The surface this nanobody covered on its target, a dodecin domain-containing protein from Nitrospirota, consisted of an exposed β-strand edge, the helix beside it, and a patch of charged side chains on the neighbouring strands. All structures here were computed, and each change in binding reflects how a structure prediction model rated that mutant's interface, with nothing measured.

Target sequence: MNHVSKIITLVGESPNSWVEATANLIKAAQTSLHGITRVRVVEFDVKLADEKIDTYRVKAEVSFRVEK

Starting nanobody: EVQLVESGGGVVQPGRSLRLSCAASGFTFSDSYMHWVRQAPGKGLEWIGNITYEGITIYNPSLKSLVTISRDDSTNTLYLQMNSLRAEDTAIYYCARALEATVGFSGDYDYWGKGTLVTVSS

Predicted starting complex, target first:
């Protein structure tokens, strides 16, 4: 059995925290990807509304195995 | 000029399936991140899922079992297959282009279609 790893870039969001944004990202990725081994955060940022944090954002590379 | 035109909506009976199409023009479709979003009467926008330019689909976990997103880059067309439709699936369905594969509804879509109405009624 041969394994190939692929990486895709996804963005997760949460009104509450970067931790929750990351969890949301992983949960959605799991709808279609199996064998997720690593989530490498590339970027954190926030969106503001009325000068207050509205949304926490996480851009991450998701590594997963692709079966031959 | 970027255009996104949805089609395939209409009235369907509960339990049936329906396939929506989104015809894209004015940009390089094969390089795009595409999303499906819906809005039920009196409700906010709900993200259905996206498809990356590599063809990888990511879904709203609550809808995963009901929907399938696909793309045909040779015809610049995005598809949404919906199965086992229920009255609560009545909504206007939009396709949208984004710069990123954001999971969940972000509001960062740069172009939207006009939407196609799906009514699930017996």
């Amino acid at each position: 059995m041969n394994h190939v790893s692929k990486i895709i870039t996804l963005v997760g969001e949460s009104p509450n925290s970067w931790v929750e944004a990351t969890a949301n990202l992983i949960k959605a990725a799991q709808t279609s990807l199996h064998g997720i081994t690593r989530v490498r955060v590339v970027e954190f940022d926030v969106k503001l509304a009325d000068e207050k944090i509205d949304t926490y954002r996480v851009k991450a590379e998701v590594s997963f195995r692709v079966e031959k | 000029e970027v255009q996104l035109v949805e089609s395939g909506g209409g009235v369907v009976q509960p339990g049936r399936s329906l396939r929506l199409s989104c015809a894209a023009s004015g940009f390089t479709f094969s390089d795009s991140y595409m999303h499906w979003v819906r809005q039920a009467p009196g409700k906010g926008l709900e993200w259905i899922g996206n498809i990356t330019y590599e063809g990888i689909t990511i879904y709203n976990p609550s809808l995963k079992s009901l929907v399938t997103i696909s793309r045909d880059d040779s015809t610049n067309t995005l598809y949404l297959q919906m199965n086992s439709l229920r009255a609560e699936d009545t909504a206007i369905y939009y396709c949208a282009r984004a710069l990123e594969a954001t999971v969940g509804f972000s509001g960062d879509y740069d172009y939207w279609g006009k939407g196609t109405l799906v009514t699930v009624s017996s």

Residues are numbered sequentially along each chain, without an antibody numbering scheme. At the start, the binder's CDR2 and adjacent framework lay mainly against the helix, while CDR3 ran along the strand edge. Each mutation was made in the binder, on the best design so far, which I call the parent sequence.

Ala101Lys changed a CDR3 residue whose backbone hydrogen-bonded to the backbone of target Val11. Predicted affinity was lower. The model could not place the mutant reliably, so there were no new contacts to interpret, but a long, charged side chain may be hard to fit where two backbones meet.

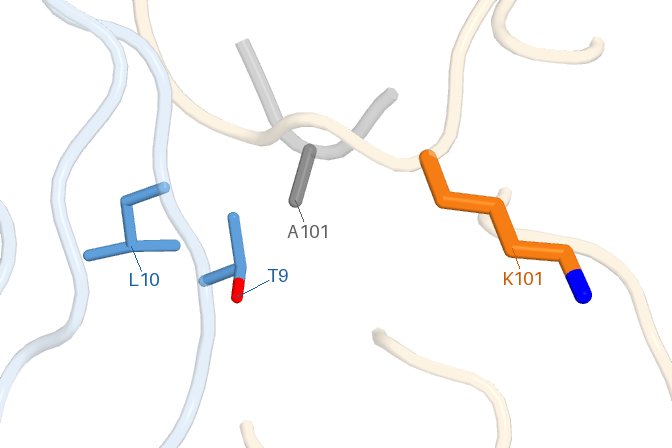
Ala101Lys is overlaid on the parent's pose near target Thr9 and Leu10, with the old side chain gray, the new one orange and target residues blue. In every panel, a dashed line is a polar contact in that particular model; some don't hold up in repeat predictions, and the text doesn't count them.

Ala101Tyr put an aromatic ring at the same position, opposite target Val11. This was computed to be strongly unfavorable. Again no dependable binding pose emerged, which suggested that a rigid ring was even harder to accommodate beside the strand.

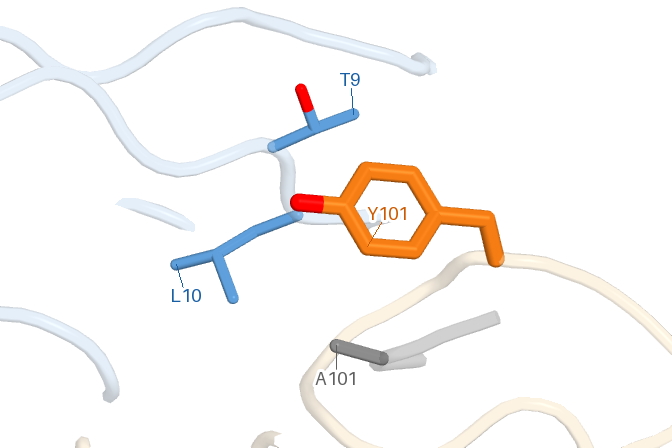
Ala101Tyr is overlaid on the parent's pose, beside target Thr9 and Leu10.

Thr52Asn altered a CDR2 residue that had no consistent contact with the target. Predicted affinity was higher, and the mutant became the parent sequence. Asn52 only grazed target Ile8, but binder Glu54 gained a salt bridge to target Lys6, and binder Ile56 packed against that lysine too. The benefit may therefore have been indirect, through the way the loop sat.

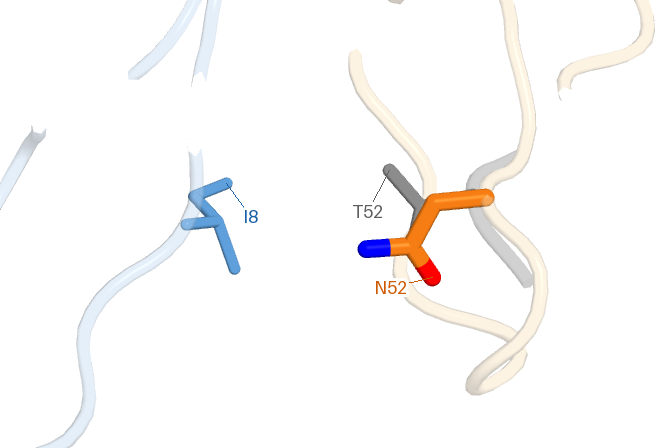
Thr52Asn is shown with target Ile8.

Ala101Ser added a hydroxyl to the alanine paired with target Val11. By the model, this mutant was less likely to bind. The backbone bond survived, and binder Thr57 and Ser106 gained contacts with target Ser32 and Glu13, respectively, while binder Glu100 lost its salt bridge to target Arg57. Those mixed changes gave no clear explanation, though the position seemed to prefer a side chain both small and nonpolar.

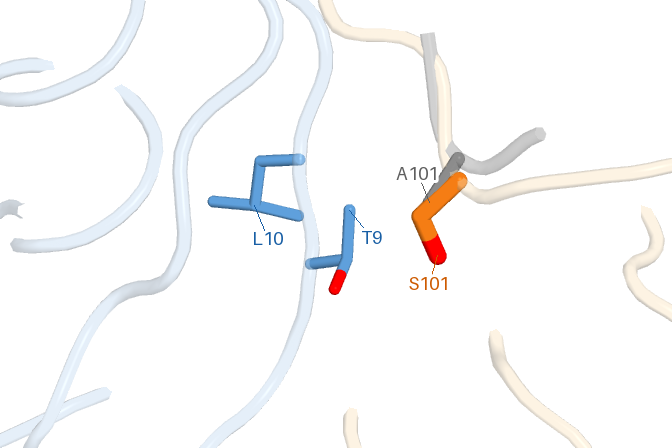
Ala101Ser is shown beside target Thr9 and Leu10.

Ser106Trp replaced a CDR3 serine that hydrogen-bonded to target Glu13 through both backbone and side chain. The mutation was computed to be unfavorable. Tryptophan kept the backbone bond and lay against target Glu13 and Thr55, but the hydroxyl's bond disappeared, as did the bridge from binder Glu100 to target Arg57. The added packing apparently could not replace the polar contact.

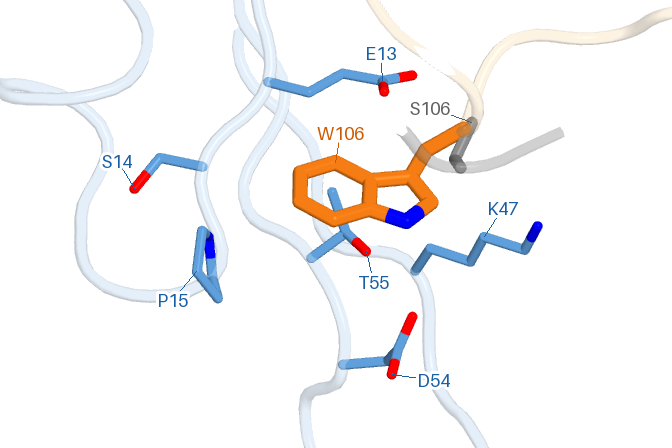
Ser106Trp is shown among target Glu13, Pro15, Lys47, Asp54 and Thr55.

Ser106Phe exchanged the same serine, a partner of target Glu13, for a purely hydrocarbon ring. Predicted affinity fell. Only the backbone bond to Glu13 remained, again pointing to a role for the hydroxyl.

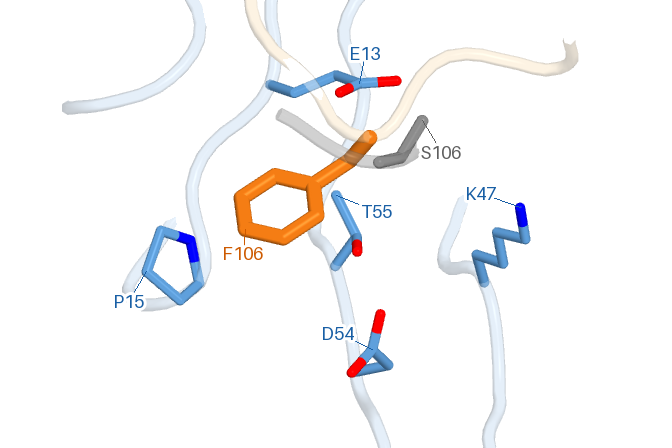
Ser106Phe is shown with target Glu13, Pro15, Lys47, Asp54 and Thr55.

Asp108Glu lengthened a CDR3 acid that formed a salt bridge with target Arg57. Predicted affinity was about the same, so the parent sequence kept aspartate. Glutamate paired with target Lys47 instead and packed against it, probably an even trade between basic partners.

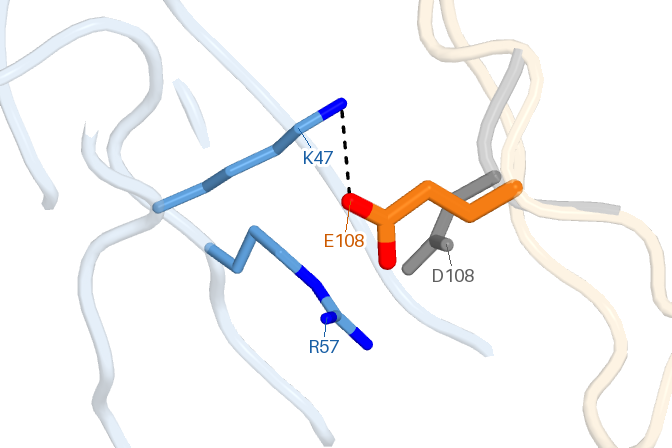
Asp108Glu is shown with target Lys47 and Arg57.

Thr102Tyr enlarged a CDR3 residue that rested against target Val11 and Glu13. The model rated the mutant more likely to bind, and it was carried forward. Tyrosine packed against Val11 alone, while binder Ser106 gained packing with target Thr55 and a backbone hydrogen bond to target Arg57. The ring may have helped seat the loop. Binder Glu100 lost its bridge to Arg57 here too, so that pairing appeared dispensable.

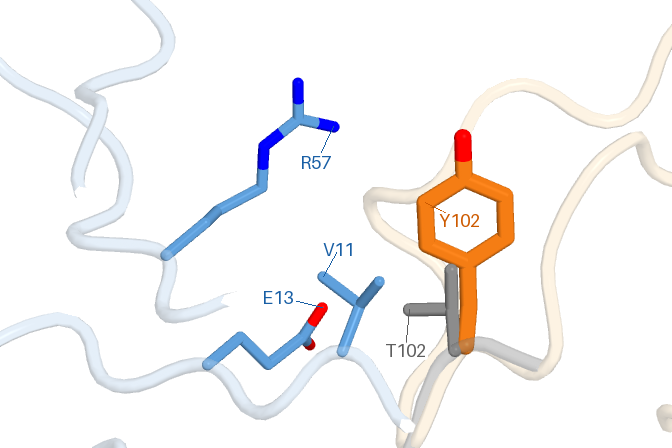
Thr102Tyr is shown with target Val11, Glu13 and Arg57.

Ile56Tyr changed a CDR2 residue lying against target Lys6 and Ile8. It was computed to be roughly neutral and was not kept. Tyrosine held both contacts and also reached target Phe64, so touching more surface did not in itself improve the prediction.

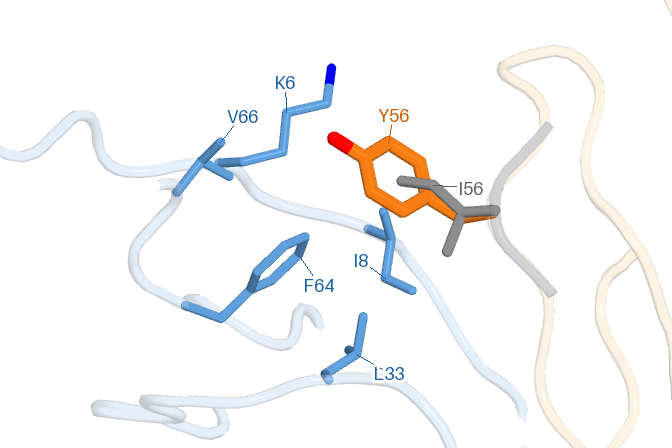
Ile56Tyr is shown among target Lys6, Ile8, Leu33, Phe64 and Val66.

Glu54Asn removed the CDR2 charge that paired with target Lys6. The mutant had lower predicted affinity. The shorter, neutral asparagine found no lasting partner on the target, making the lost salt bridge the likely cause.

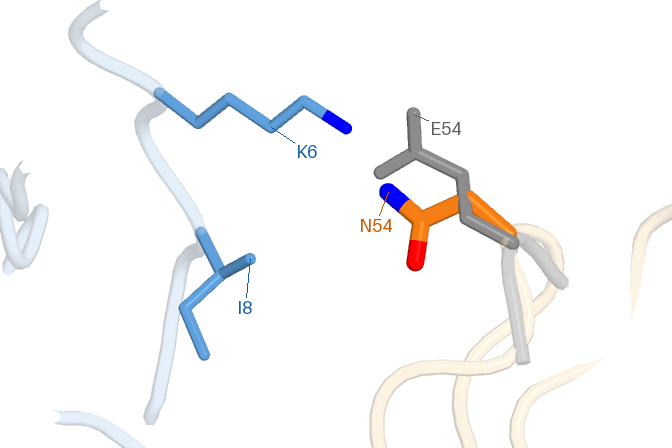
Glu54Asn is shown near target Lys6 and Ile8.

Ser106Thr added a methyl group to a serine that by now touched target Thr55, bonded through its backbone to target Glu13, Lys47 and Arg57, and offered its hydroxyl to Glu13. Predicted affinity hardly moved, and serine stayed. Threonine lost the Thr55 and Arg57 contacts but packed against Glu13 and preserved the side-chain hydrogen bond, which may explain why it was tolerated where the aromatics were not.

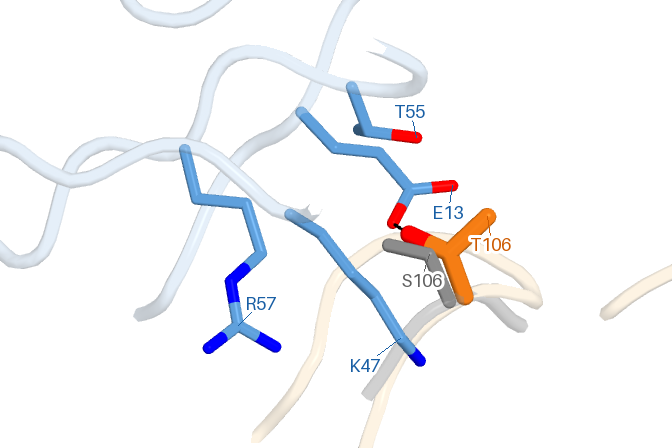
Ser106Thr is shown with target Glu13, Lys47, Thr55 and Arg57.

Gly104Lys gave a side chain to a CDR3 glycine that only brushed target Glu13. The change was computed to be unfavorable. Lysine lay against Glu13 without forming a salt bridge, and binder Ser106 lost its backbone bond to target Arg57. The loop may depend on glycine's small size or unusual backbone freedom here.

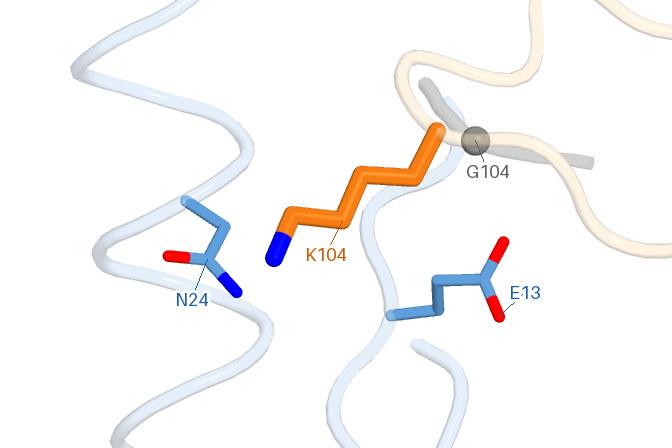
Gly104Lys is shown with target Glu13 and Asn24.

Val103Trp replaced a CDR3 valine that paired backbone to backbone with target Val11 and packed against both Val11 and the helix residue Ala28. By the model, the mutant was far less likely to bind. No trustworthy pose was found. Valine sat between the target's strand and helix, where an indole ring probably had too little room.

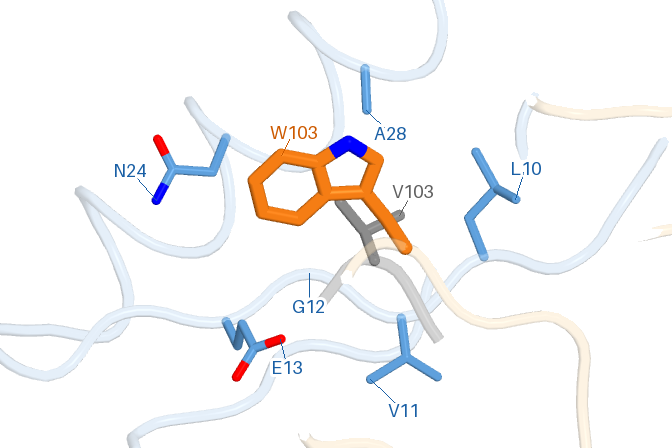
Val103Trp is shown among target Leu10, Val11, Gly12, Glu13, Asn24 and Ala28.

Glu100Gln neutralized a CDR3 residue that touched target Val11 and formed a salt bridge with target Lys59. Predicted affinity was essentially unchanged, and the parent sequence stood. Glutamine kept the packing without the bridge, suggesting that this charge mattered less than that of binder Glu54.

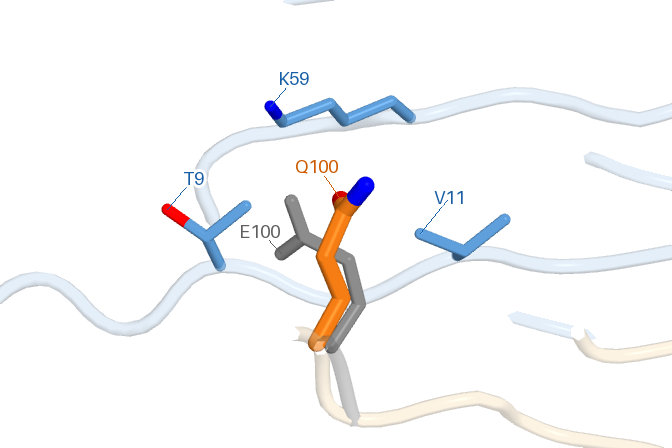
Glu100Gln is shown with target Thr9, Val11 and Lys59.

Phe105Pro swapped out a CDR3 ring that made only glancing contact with target Glu13. Predicted affinity was much higher, and this mutant became the parent sequence. Proline touched Glu13 just as lightly, while binder Ser106 gained a hydrogen bond to target Thr55. The contacts alone hardly explained so large a gain. Proline restricts the backbone and may have held the loop in a shape suited to the target.

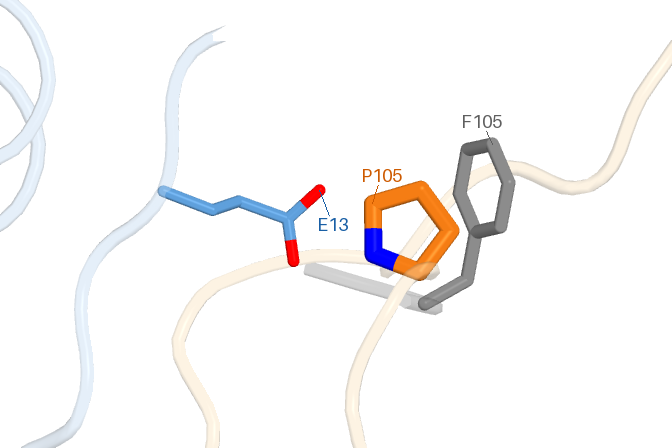
Phe105Pro is shown beside target Glu13.

Ile56Phe placed a ring at a CDR2 position that, in this parent, packed against target Ile8. The model found the mutant about as likely to bind, so isoleucine was retained. Phenylalanine added contacts with target Lys6 and Phe64, but as with tyrosine, the extra reach seemed to offer little.

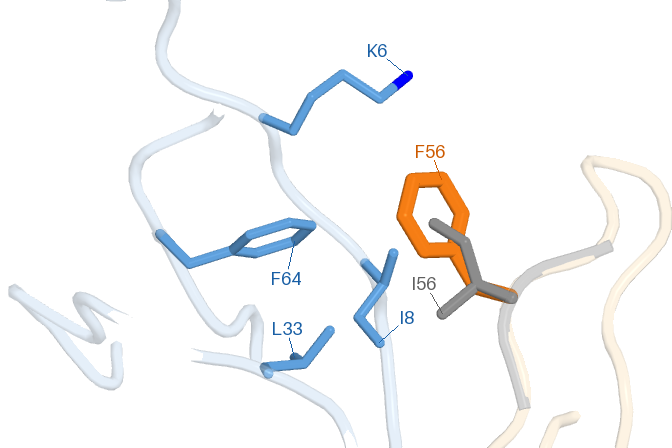
Ile56Phe is shown with target Lys6, Ile8, Leu33 and Phe64.

Ser106Gly removed a side chain that now hydrogen-bonded to target Glu13 and Thr55. This was computed to be unfavorable. Backbone bonds to target Glu13 and Lys47 persisted, but the hydroxyl's bonds, the Thr55 packing and the backbone bond to target Arg57 were gone. As with the aromatic replacements, the missing hydroxyl was a likely cause, perhaps compounded by a looser loop.

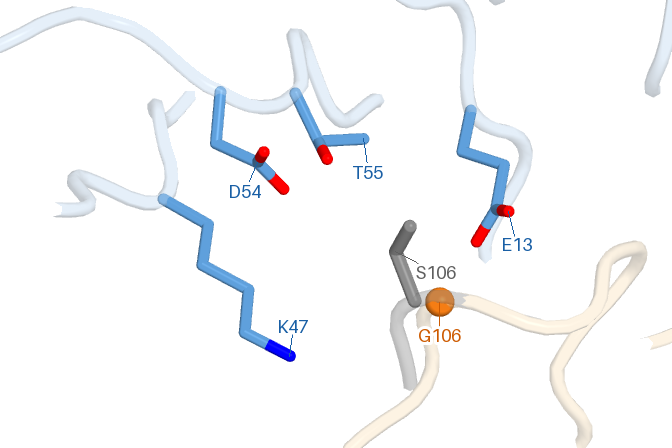
Ser106Gly is shown with target Glu13, Lys47, Asp54 and Thr55.

Gly104Phe put a bulky hydrophobic group on the glycine that skimmed target Glu13. Predicted affinity dropped. The ring packed against target Val11, Gly12, Glu13 and Arg57, and binder Ala101 reached target Leu10, but binder Ser106 lost hydrogen bonds to target Glu13, Lys47 and Thr55. Like lysine, phenylalanine appeared to make its own contacts at the expense of that serine's.

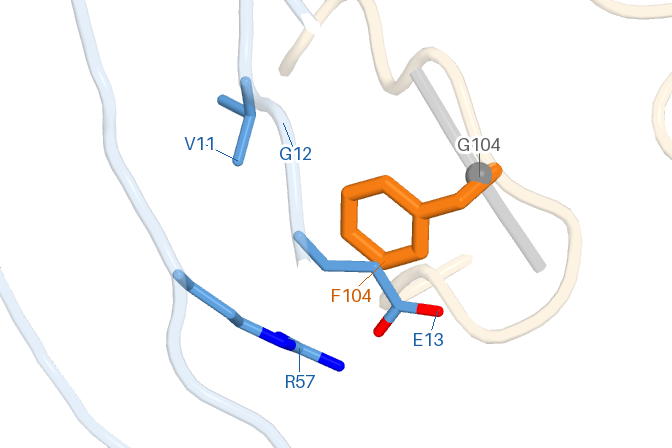
Gly104Phe is shown with target Val11, Gly12, Glu13 and Arg57.

Tyr102Ile exchanged the ring resting on target Val11 for a branched aliphatic side chain. The mutant was less likely to bind, by the model. Isoleucine made only faint contact with target Val11 and Glu13. Binder Ile56 and Gly107 picked up contacts with target Lys6 and Glu13, respectively, but binder Ser106 lost hydrogen bonds to target Glu13, Thr55 and Arg57. This supported the idea that tyrosine positioned the loop better than a β-branched residue such as isoleucine or threonine.

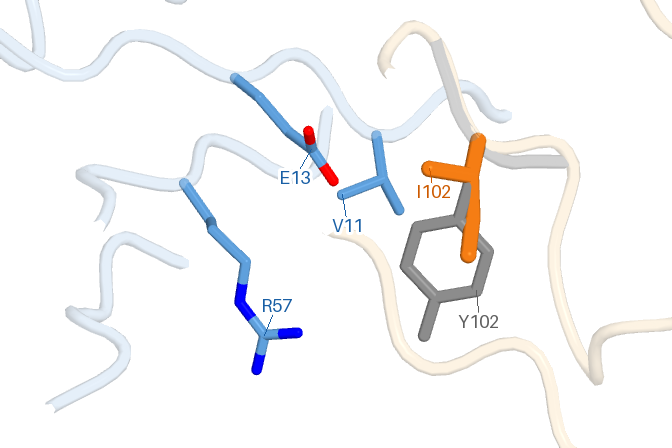
Tyr102Ile is shown with target Val11, Glu13 and Arg57.

The best design overall was Thr52Asn + Thr102Tyr + Phe105Pro, with a confidently modelled interface and much higher predicted affinity than the starting nanobody.

Final sequence: EVQLVESGGGVVQPGRSLRLSCAASGFTFSDSYMHWVRQAPGKGLEWIGNINYEGITIYNPSLKSLVTISRDDSTNTLYLQMNSLRAEDTAIYYCARALEAYVGPSGDYDYWGKGTLVTVSS

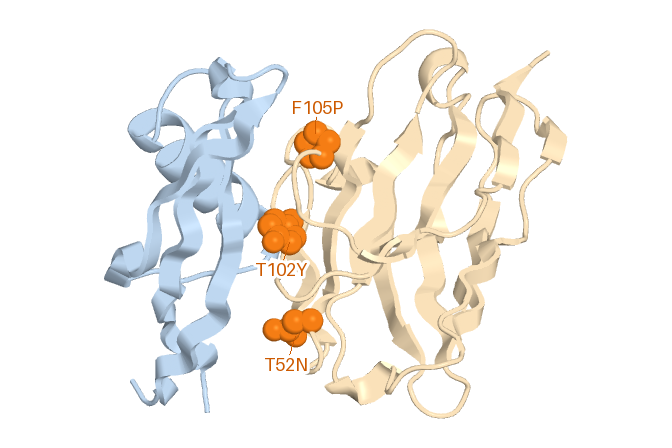
The whole final complex is shown with the target pale blue, the binder pale orange and the side chains of Thr52Asn + Thr102Tyr + Phe105Pro as orange spheres.

For this target, the predictions favored a CDR3 that paired its backbone with target Val11 through binder positions 101 and 103, using compact, nonpolar alanine and valine. Around them, they favored tyrosine at 102, glycine at 104 and proline at 105, probably for the loop shape these allowed. Position 106 needed a small hydroxyl side chain, serine or threonine, facing target Glu13, and either acid served at 108, near target Lys47 and Arg57.

In CDR2, the predictions favored asparagine at 52 and glutamate at 54, opposite target Lys6, while 56 accepted isoleucine or an aromatic against target Ile8. Binder Trp47, Thr57, Ile58, Tyr59, Pro61 and Lys64 covered the target's helix in the final model, but they were never varied, so their preferences remained untested. The changes to avoid, by the model, were above all large rings at 101 or 103, followed by lysine or serine at 101, isoleucine at 102, long or bulky side chains at 104, and loss of the hydroxyl at 106 or the acid at 54.